# Fitting a helical minibinder to ribosomal protein bL9

The starting design was a 94-residue minibinder with four helices, and it had no reliably predicted position on its target, the large ribosomal subunit protein bL9 from Pseudomonadota.

Starting binder: GNKEELIQALQERLQAVEQGLSDDALDSLQDYIEDVVEEEPELGEAAKEVFEQGEEQIALAYEEMMKQGKIDEEALKQVYMRAGQQFLQWLQSQ

Target: MEVILLEKVENLGNLGDKVRVRAGYARNYLLPQGKAKFATEANLAEFEARRAELEKAAAESLAAAESRRDKLEAMTVTVTAKAGGEGKLFGSVGTADIADAVTAAGGELEKREVRMPDGPLRVVGEYEIALQLHTDVKATLKVVVAGEE

The predicted pose of the binder on its target:
């Protein structure tokens, strides 16, 4: 099924691209989230009439994400948790804990923007956590997991 | 022949959609029709036109449901069925 992208979508295309996708991906993700429309003649004409507005919005979104990256990369956030012998946490520190720590420190971060491919943190220490703030904006957050006890 | 195999495969996918709405069945139906149009050049521009008319019917129905704020899954299934049956009827007439 063919759609026109209303924003850049990672691993799919750029704003204004006409791409062919699986119908389920369009119905369950792209269309409901406003990331694309069906590539009908009417929607293509509507897109061209709005292209400048959409491109401006995309540029502003990118710039805002880049500003957020600069602020987040200047931060070091601390997550305090109970730890036992050899600094092993009784629990773990996950994406939500990191987002909450950033918010508590006055930053802006959502858990869905935090990337932890190796799973949650289970030991005290200093970590560099990958963030995906925007399709084209990645950041590295400095996180310190400190023992409460 | 080849045409008879195409017709049978399309009928099987239509039966799968009719038996119950699922993303896999809808995707299989639409992907198959698309593959036939793209990979069977002897069917020509007429096959592409019928396929595109079906895709437009689906798009218009989906967009109307989105305006109403609710996707009616049974109605959506029927639109996919109608588009696929139109392509089947065209294919059988070739």
């Amino acid at each position: 099924m063919e759609v026109i992208l209303l924003e850049k979508v990672e691993n799919l295309g750029n704003l204004g691209d006409k791409v062919r996708v699986r119908a389920g991906y369009a119905r369950n993700y792209l269309l409901p989230q406003g990331k694309a429309k069906f590539a009908t003649e009417a929607n293509l004409a509507e897109f061209e009439a709005r292209r400048a507005e959409l491109e401006k919005a995309a540029a502003e979104s990118l710039a805002a994400a880049e500003s957020r990256r600069d602020k987040l990369e200047a931060m070091t956030v601390t997550v305090t948790a109970k730890a036992g012998g050899e600094g092993k946490l009784f629990g773990s520190v996950g994406t939500a804990d990191i987002a909450d720590a950033v918010t508590a420190a006055g930053g802006e971060l959502e858990k869905r923007e935090v990337r932890m491919p190796d799973g949650p943190l289970r030991v005290v220490g200093e970590y560099e956590i990958a963030l995906q703030l925007h399709t084209d904006v990645k950041a590295t957050l400095k996180v310190v997991v400190a023992g409460e006890e | 022949g080849n045409k008879e195999e195409l017709i049978q495969a399309l009928q099987e996918r239509l039966q799968a959609v009719e038996q119950g709405l699922s993303d896999d069945a809808l995707d299989s139906l639409q992907d198959y029709i698309e593959d036939v149009v793209e990979e069977e050049p002897e069917l020509g521009e007429a096959a592409k036109e019928v396929f595109e008319q079906g895709e437009e019917q689906i798009a218009l129905a989906y967009e109307e449901m989105m305006k109403q704020g609710k996707i009616d899954e049974e109605a959506l299934k029927q639109v996919y069925m109608r588009a696929g049956q139109q392509f089947l009827q065209w294919l059988q007439s070739q």

All structures and effects on binding were computed rather than measured. Each trial was built on, and compared with, the best design up to that point, called the reference. Changes always refer to binder residues.

## 1. E55Y + E63L + L76Q

Two glutamates in helix 3 became tyrosine and leucine, and a leucine in helix 4 became glutamine. With the binder's position uncertain, none of the old residues had a known partner. The predicted effect was negative, and the starting design remained the reference. The variant could not be placed reliably either, so no contacts explained the decline.

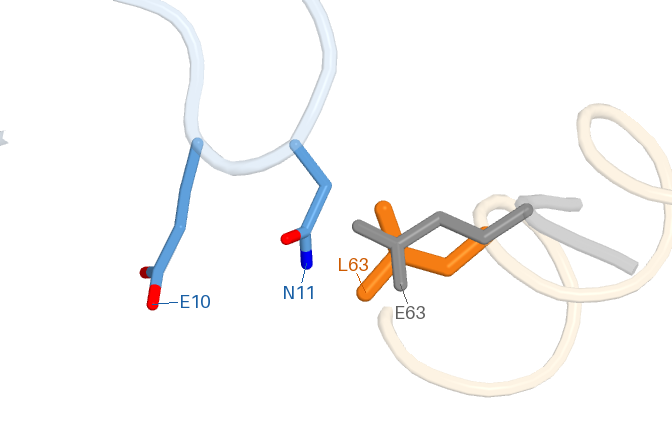
E63L near target E10 and N11, with the old binder laid onto the new pose; close-ups show the old side chain in gray, the new one in orange and target residues in blue. Here and below, any dashes link polar atoms that lie close in one sampled model; some don't hold up in repeat predictions, and the text doesn't count them.

## 2. D23V + D31A + E55N

This trial removed acidic groups from a loop (D23), helix 2 (D31) and helix 3 (E55), again at positions without dependable contacts. The changes had a negative predicted effect and were dropped. The binder's placement stayed uncertain, leaving the cause open.

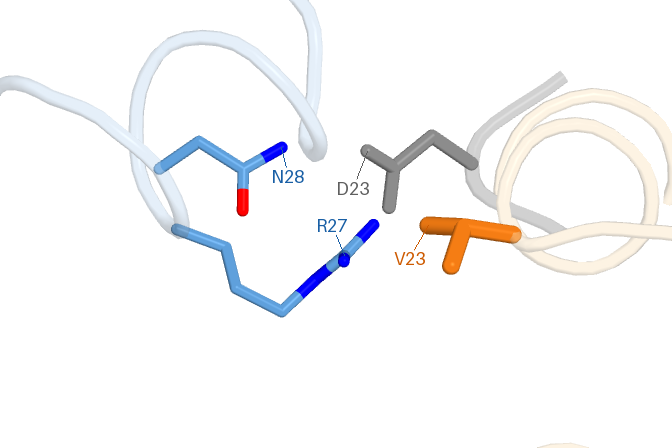
D23V with target R27 and N28.

## 3. Q86E

Q86 in helix 4, which had no established partner, became glutamate, similar in shape but charged. The predicted effect was neutral, and the reference stood. The added charge did not settle the binder on any site.

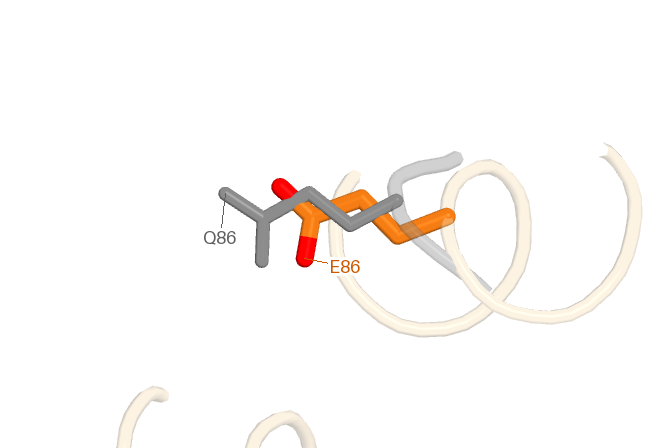
Q86E, with no target residue close enough to draw.

## 4. D31P

Proline replaced D31 in helix 2, whose contacts were still undefined. The prediction was essentially unchanged, and the change was not kept. Proline usually strains the middle of a helix, but neither design had a convincing interface, so there may have been little to lose.

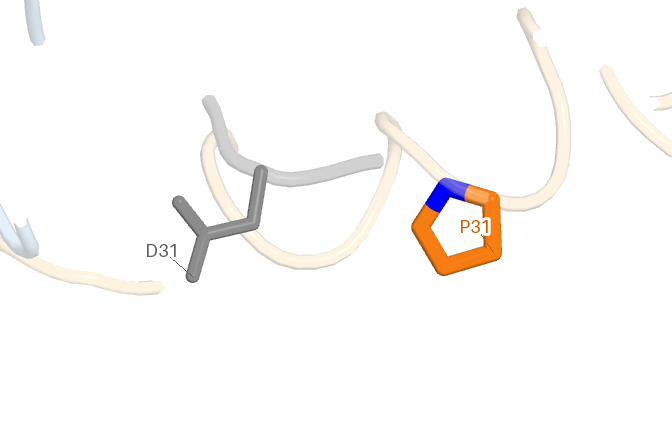
D31P, with the old binder laid onto the new pose and no target residue within drawing range.

## 5. Q30I

Polar Q30 in helix 2, also without a known partner, became the branched hydrophobic residue isoleucine. The predicted effect was strongly positive, and this variant became the reference.

The binder now had a well-defined position, with I30 resting against target M1 and A23. Those nonpolar side chains probably suited isoleucine better than glutamine, whose amide is costly to bury without hydrogen-bond partners. This single change appeared to anchor an interface that took in both helix 2 and helix 3.

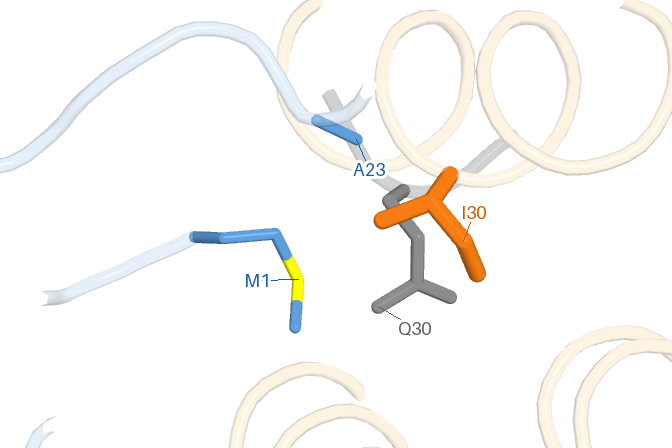
Q30I with target M1 and A23.

## 6. D35A + A59F + Y62D

Binder D35 in helix 2 had formed a salt bridge with target R22. In helix 3, A59 had touched target F38, and Y62 had lain against target L31 and F38. Replacing all three had a strongly negative predicted effect, so the reference was retained.

The variant lost its defined placement. Alanine could not keep the salt bridge, phenylalanine added bulk, and aspartate brought a charge to a hydrophobic patch. Any of these might have contributed, and the trial could not separate them.

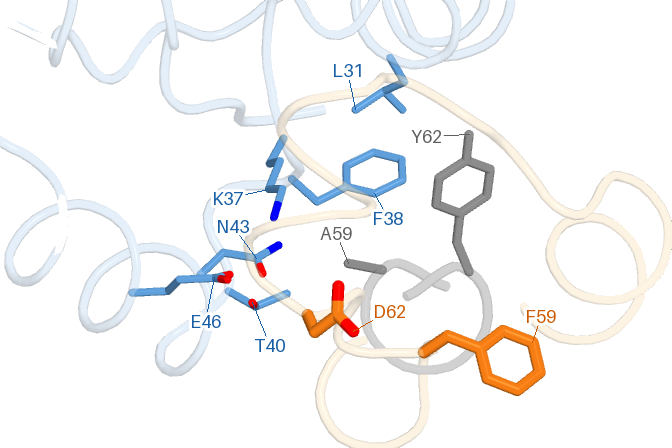
Y62D and A59F, with the variant laid onto the earlier pose near target L31, F38, T40 and N43.

## 7. E55W + E73Q

E55 in helix 3 had formed a salt bridge with target R20, while touching target M1 and hydrogen-bonding to its backbone. E73 in helix 4 had no lasting contact. For this pair the predicted effect was negative, and neither change was kept.

W55 lay against target F38 instead. Binder E34 took over the hydrogen bond to the target M1 backbone, and binder E38 met target R20 in a salt bridge. These substitutes may not have made up for the loss of E55, although a contribution from E73Q could not be excluded.

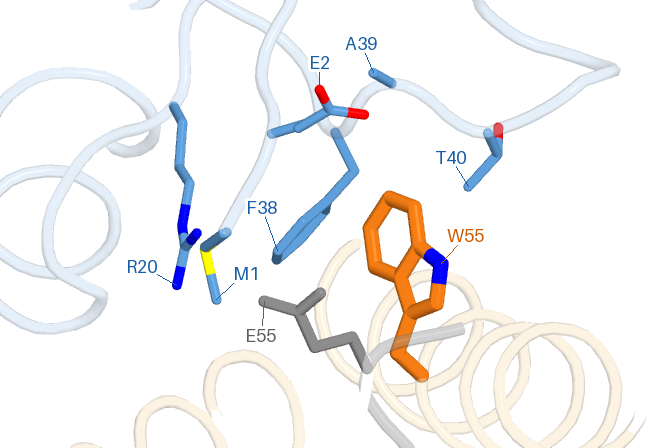
E55W among target residues including M1, R20 and F38.

## 8. E49Q

E49 in helix 3, which made no persistent contact with the target, was exchanged for its uncharged counterpart. The reference stayed in place, as the predicted effect was neutral. Q49 found no partner either, suggesting that this charge mattered little to the interface.

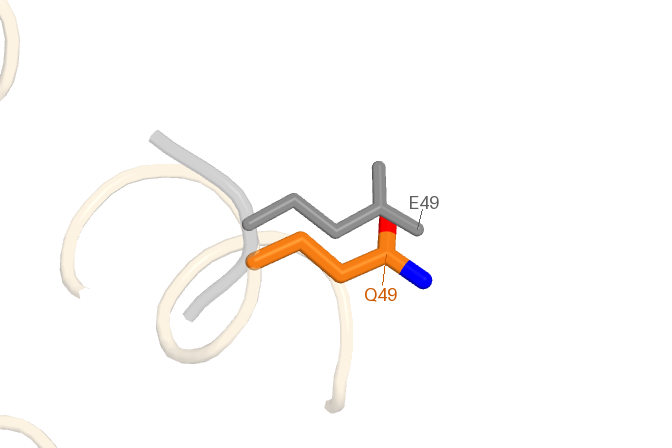
E49Q, with no target residue near enough to show.

## 9. L60R

L60 in helix 3 had only grazed target T40 before it was changed to arginine. The predicted effect was negligible, and leucine was retained. R60 made no regular contact with the target, so the position seemed peripheral enough to tolerate a very different side chain.

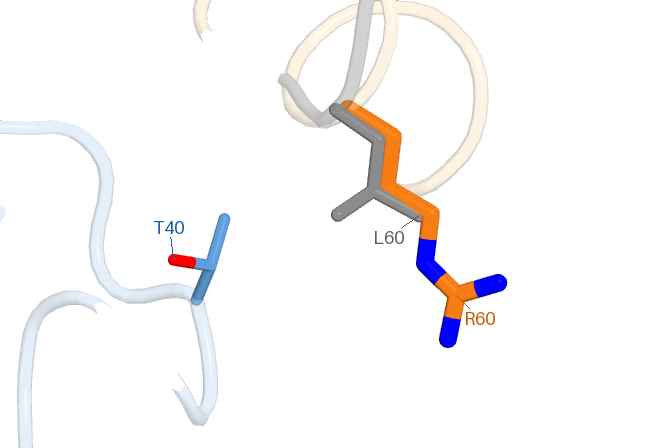
L60R with target T40.

## 10. D23P + L26P + Y80F

Prolines replaced loop residue D23 and nearby L26 in helix 2, while Y80 in helix 4 lost its hydroxyl. Each old residue had just brushed target R27. Together the changes had a positive predicted effect, and all three entered the reference.

P23 still skimmed target R27, and P26 had no lasting contact. F80, however, now rested against that arginine, and binder E73 gained a salt bridge to it. Arginine can offer its flat head and aliphatic stem to a ring while pairing its charge with an acid, which may explain the gain. The prolines might also have reshaped the start of helix 2, but no change was tested alone.

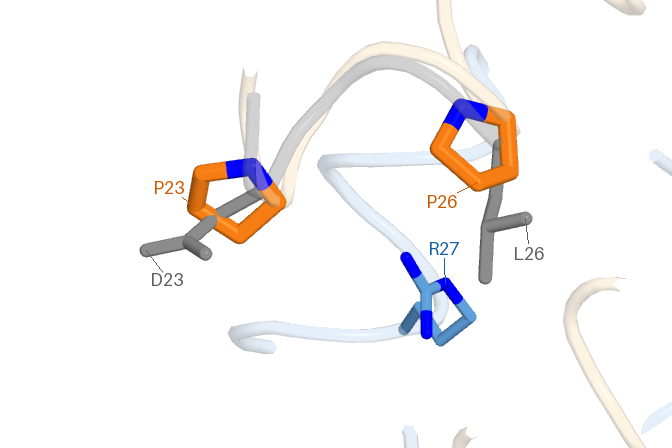
D23P and L26P with target R27.

## 11. D27Y + D31F + E34Q

Three acids in helix 2 were replaced. D27 had formed a salt bridge with target R27 and sat against target A23 and G24. Binder D31 had touched target R22 and hydrogen-bonded to the backbone of target A23, and binder E34 had paired with target R20. The predicted effect was large and negative, and the variant was discarded.

No dependable placement remained. The likely reason was that helix 2 no longer matched the positive charge of the target's arginines. The bulky rings may also have fitted poorly where short aspartates had approached the target backbone.

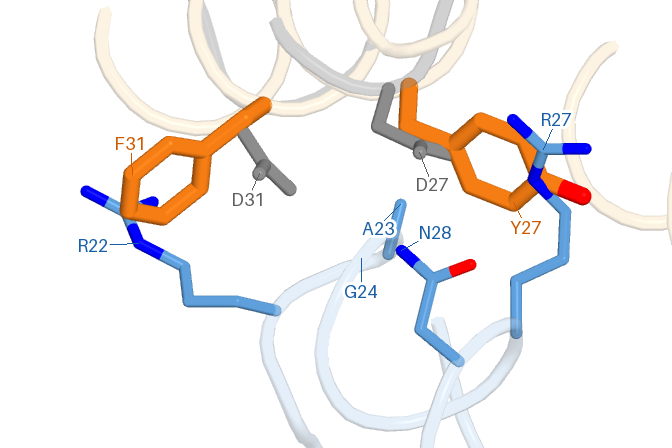
D27Y and D31F, with the variant laid onto the earlier pose beside target R22, A23, G24, R27 and N28.

## 12. E34Y + E55T + E63H

Binder E34 and E55 had both formed salt bridges with target R20, and E55 had also touched target M1 and bonded to its backbone. E63 in helix 3 had hydrogen-bonded to target N43. A strongly negative predicted effect followed, leaving the reference as it was.

This variant also lacked a trustworthy position. Removing both acids from around target R20 was a plausible cause, though histidine at 63 or threonine's poor fit to helices could have played a part.

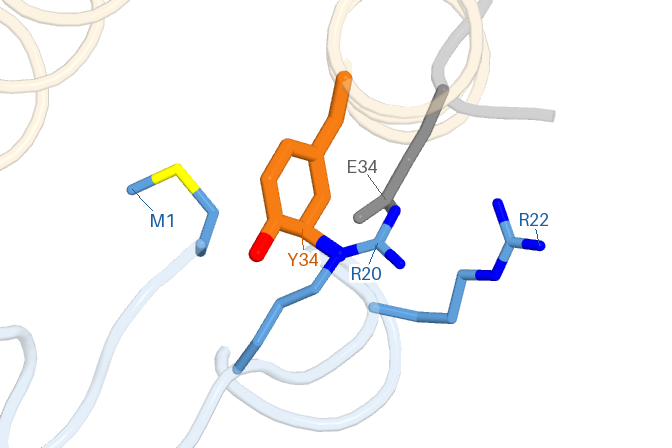
E34Y with target M1, R20 and R22.

## 13. A59Y + E63D

In helix 3, the small A59, which touched target F38, became tyrosine. Binder E63, hydrogen-bonded to target N43, was shortened to aspartate. The predicted effect was positive, and both changes were carried forward.

Y59 spread across target M1, F38 and T40 and hydrogen-bonded to the backbone of target E2, while D63 kept the bond to target N43. Binder I30 and F80 picked up contact with target M1, and binder E55 lost both its contact and its hydrogen bond there. A ring that filled space and carried a hydrogen-bonding tip offered a reasonable explanation, although the share due to E63D was unknown.

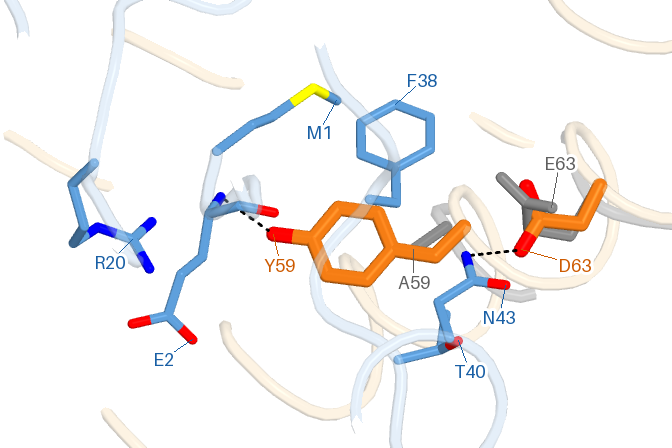
A59Y and E63D with target M1, E2, R20, F38, T40 and N43.

## 14. E55S + Y62T

Small hydroxyl-bearing residues replaced E55, which paired with target R20, and Y62, which covered target L31 and F38. The reference was kept, because the predicted effect was strongly negative.

S55 had no stable partner, T62 reached only target F38, and binder F80 lost touch with target M1. Helix 2 made new contacts, D31 with target A23 and E34 with target R20 and the M1 backbone, but these did not compensate. The loss probably reflected poorer cover of the hydrophobic patch, the missing salt bridge, or both.

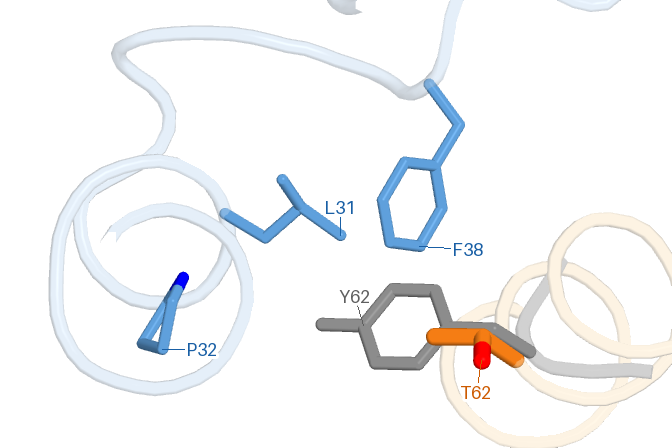
Y62T with target L31, P32 and F38.

## 15. E34Y

Tyrosine again replaced E34, the helix 2 salt-bridge partner of target R20, this time alone. The predicted effect proved neutral, and glutamate stayed.

Y34 leaned against target R20, so ring contact may have offset the lost charge pairing, with binder E55 still available to supply an acid. This suggested that E34Y alone had not caused the drop in trial 12, although the reference had changed since then.

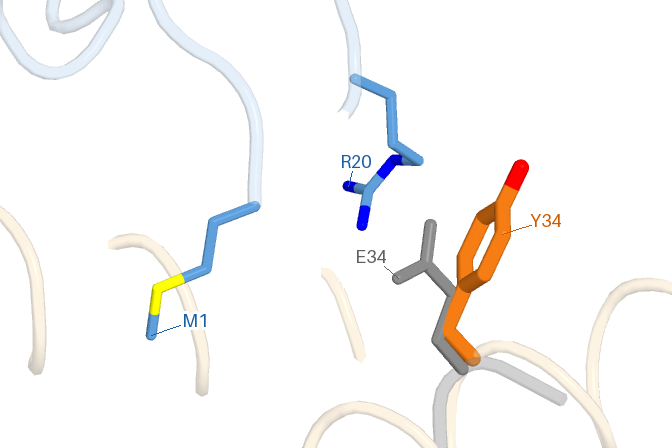
E34Y with target M1 and R20.

## 16. Y59M

Flexible methionine replaced Y59, which had spanned target M1, F38 and T40 and bonded to the target E2 backbone. This gave a negative predicted effect, so tyrosine was retained.

M59 still touched target M1 and F38, but lacked the T40 contact and the hydrogen bond. Binder I30 and F80 lost contact with target M1, while binder E55 regained it. Hydrophobic character alone apparently could not replace tyrosine's broad ring and hydroxyl.

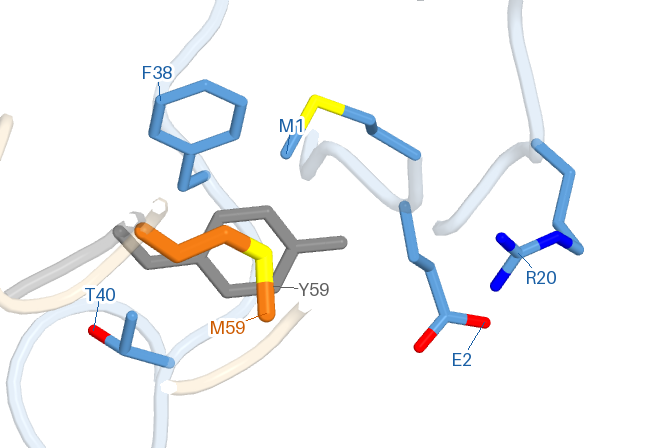
Y59M with target M1, E2, R20, F38 and T40.

## 17. L10V + Y62D

L10 in helix 1 had no sustained target contact, whereas Y62 in helix 3 lay over target L31 and F38. With valine and aspartate in their places, the predicted effect was strongly negative, and both changes were dropped.

As in trial 6, which also included Y62D, the binder could no longer be placed with confidence. A short charged residue was probably a poor match for this nonpolar surface, though L10V might have disturbed the binder's own fold.

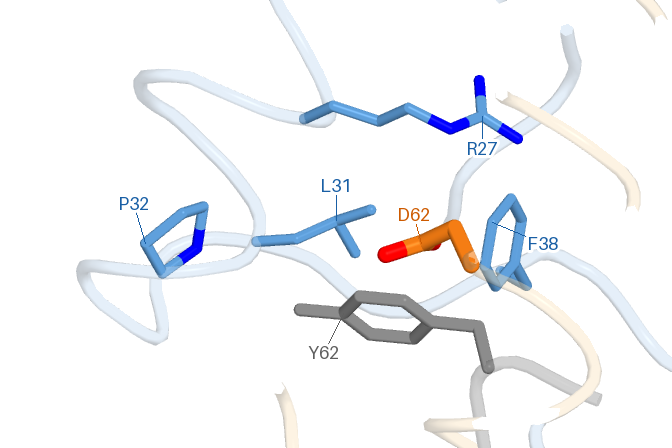
Y62D with target R27, L31, P32 and F38.

## 18. Y62F + L76G

Y62, against target L31 and F38, lost only its hydroxyl. L76 in helix 4, in light contact with target R27, became glycine. The predicted effect was negative, and the reference held.

F62 kept the hydrophobic contacts and also reached target R27, and binder I30 gained contact with target A23. G76 had no partner, however, and binder E73 lost its salt bridge to target R27. Glycine may have loosened helix 4, but a cost from the missing hydroxyl could not be ruled out.

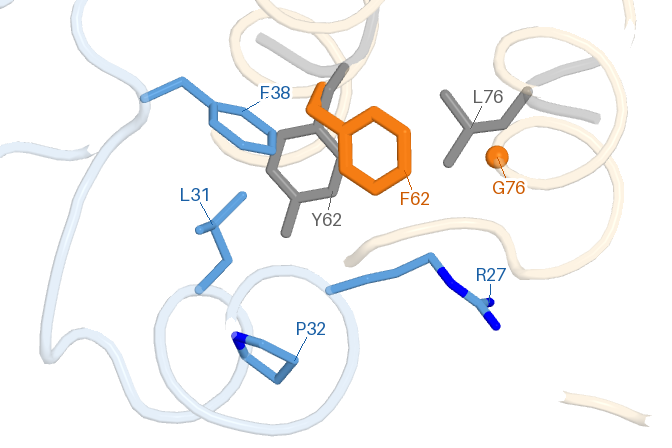
Y62F and L76G with target R27, L31, P32 and F38.

## The final design and what the target favored

The best design came from trial 13 and carried D23P + L26P + Q30I + A59Y + E63D + Y80F. Relative to the start, the predicted effect was strongly positive, and the interface was modelled with confidence.

Final binder: GNKEELIQALQERLQAVEQGLSPDAPDSLIDYIEDVVEEEPELGEAAKEVFEQGEEQIYLAYDEMMKQGKIDEEALKQVFMRAGQQFLQWLQSQ

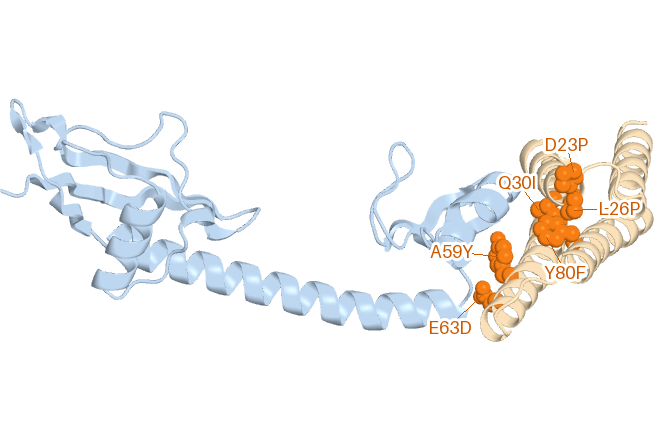
The final complex, with the target in pale blue, the binder in pale orange and side chains that differ from the start as orange spheres.

The predictions favored a hydrophobic center around target M1, formed by binder I30, I58, Y59 and F80. Isoleucine at 30 gave the clearest gain from a single change. At 59, tyrosine was preferred to methionine, probably because it combined broad contact with a hydrogen bond to the target E2 backbone. An aromatic ring at 62 covered target L31 and F38.

Around this center, the predictions favored acids facing the target's arginines: binder D27 and E73 for R27, binder D31 and D35 for R22, and binder E34 and E55 for R20. Binder D63 added a hydrogen bond to target N43. Position 34 tolerated tyrosine, and positions 49 and 60 were indifferent to the changes tried.

The evidence on what to avoid came mostly from combined changes. Within that limit, the predictions disfavored small polar or charged residues at 62, glycine at 76, replacing E55, and removing several arginine-facing acids at once.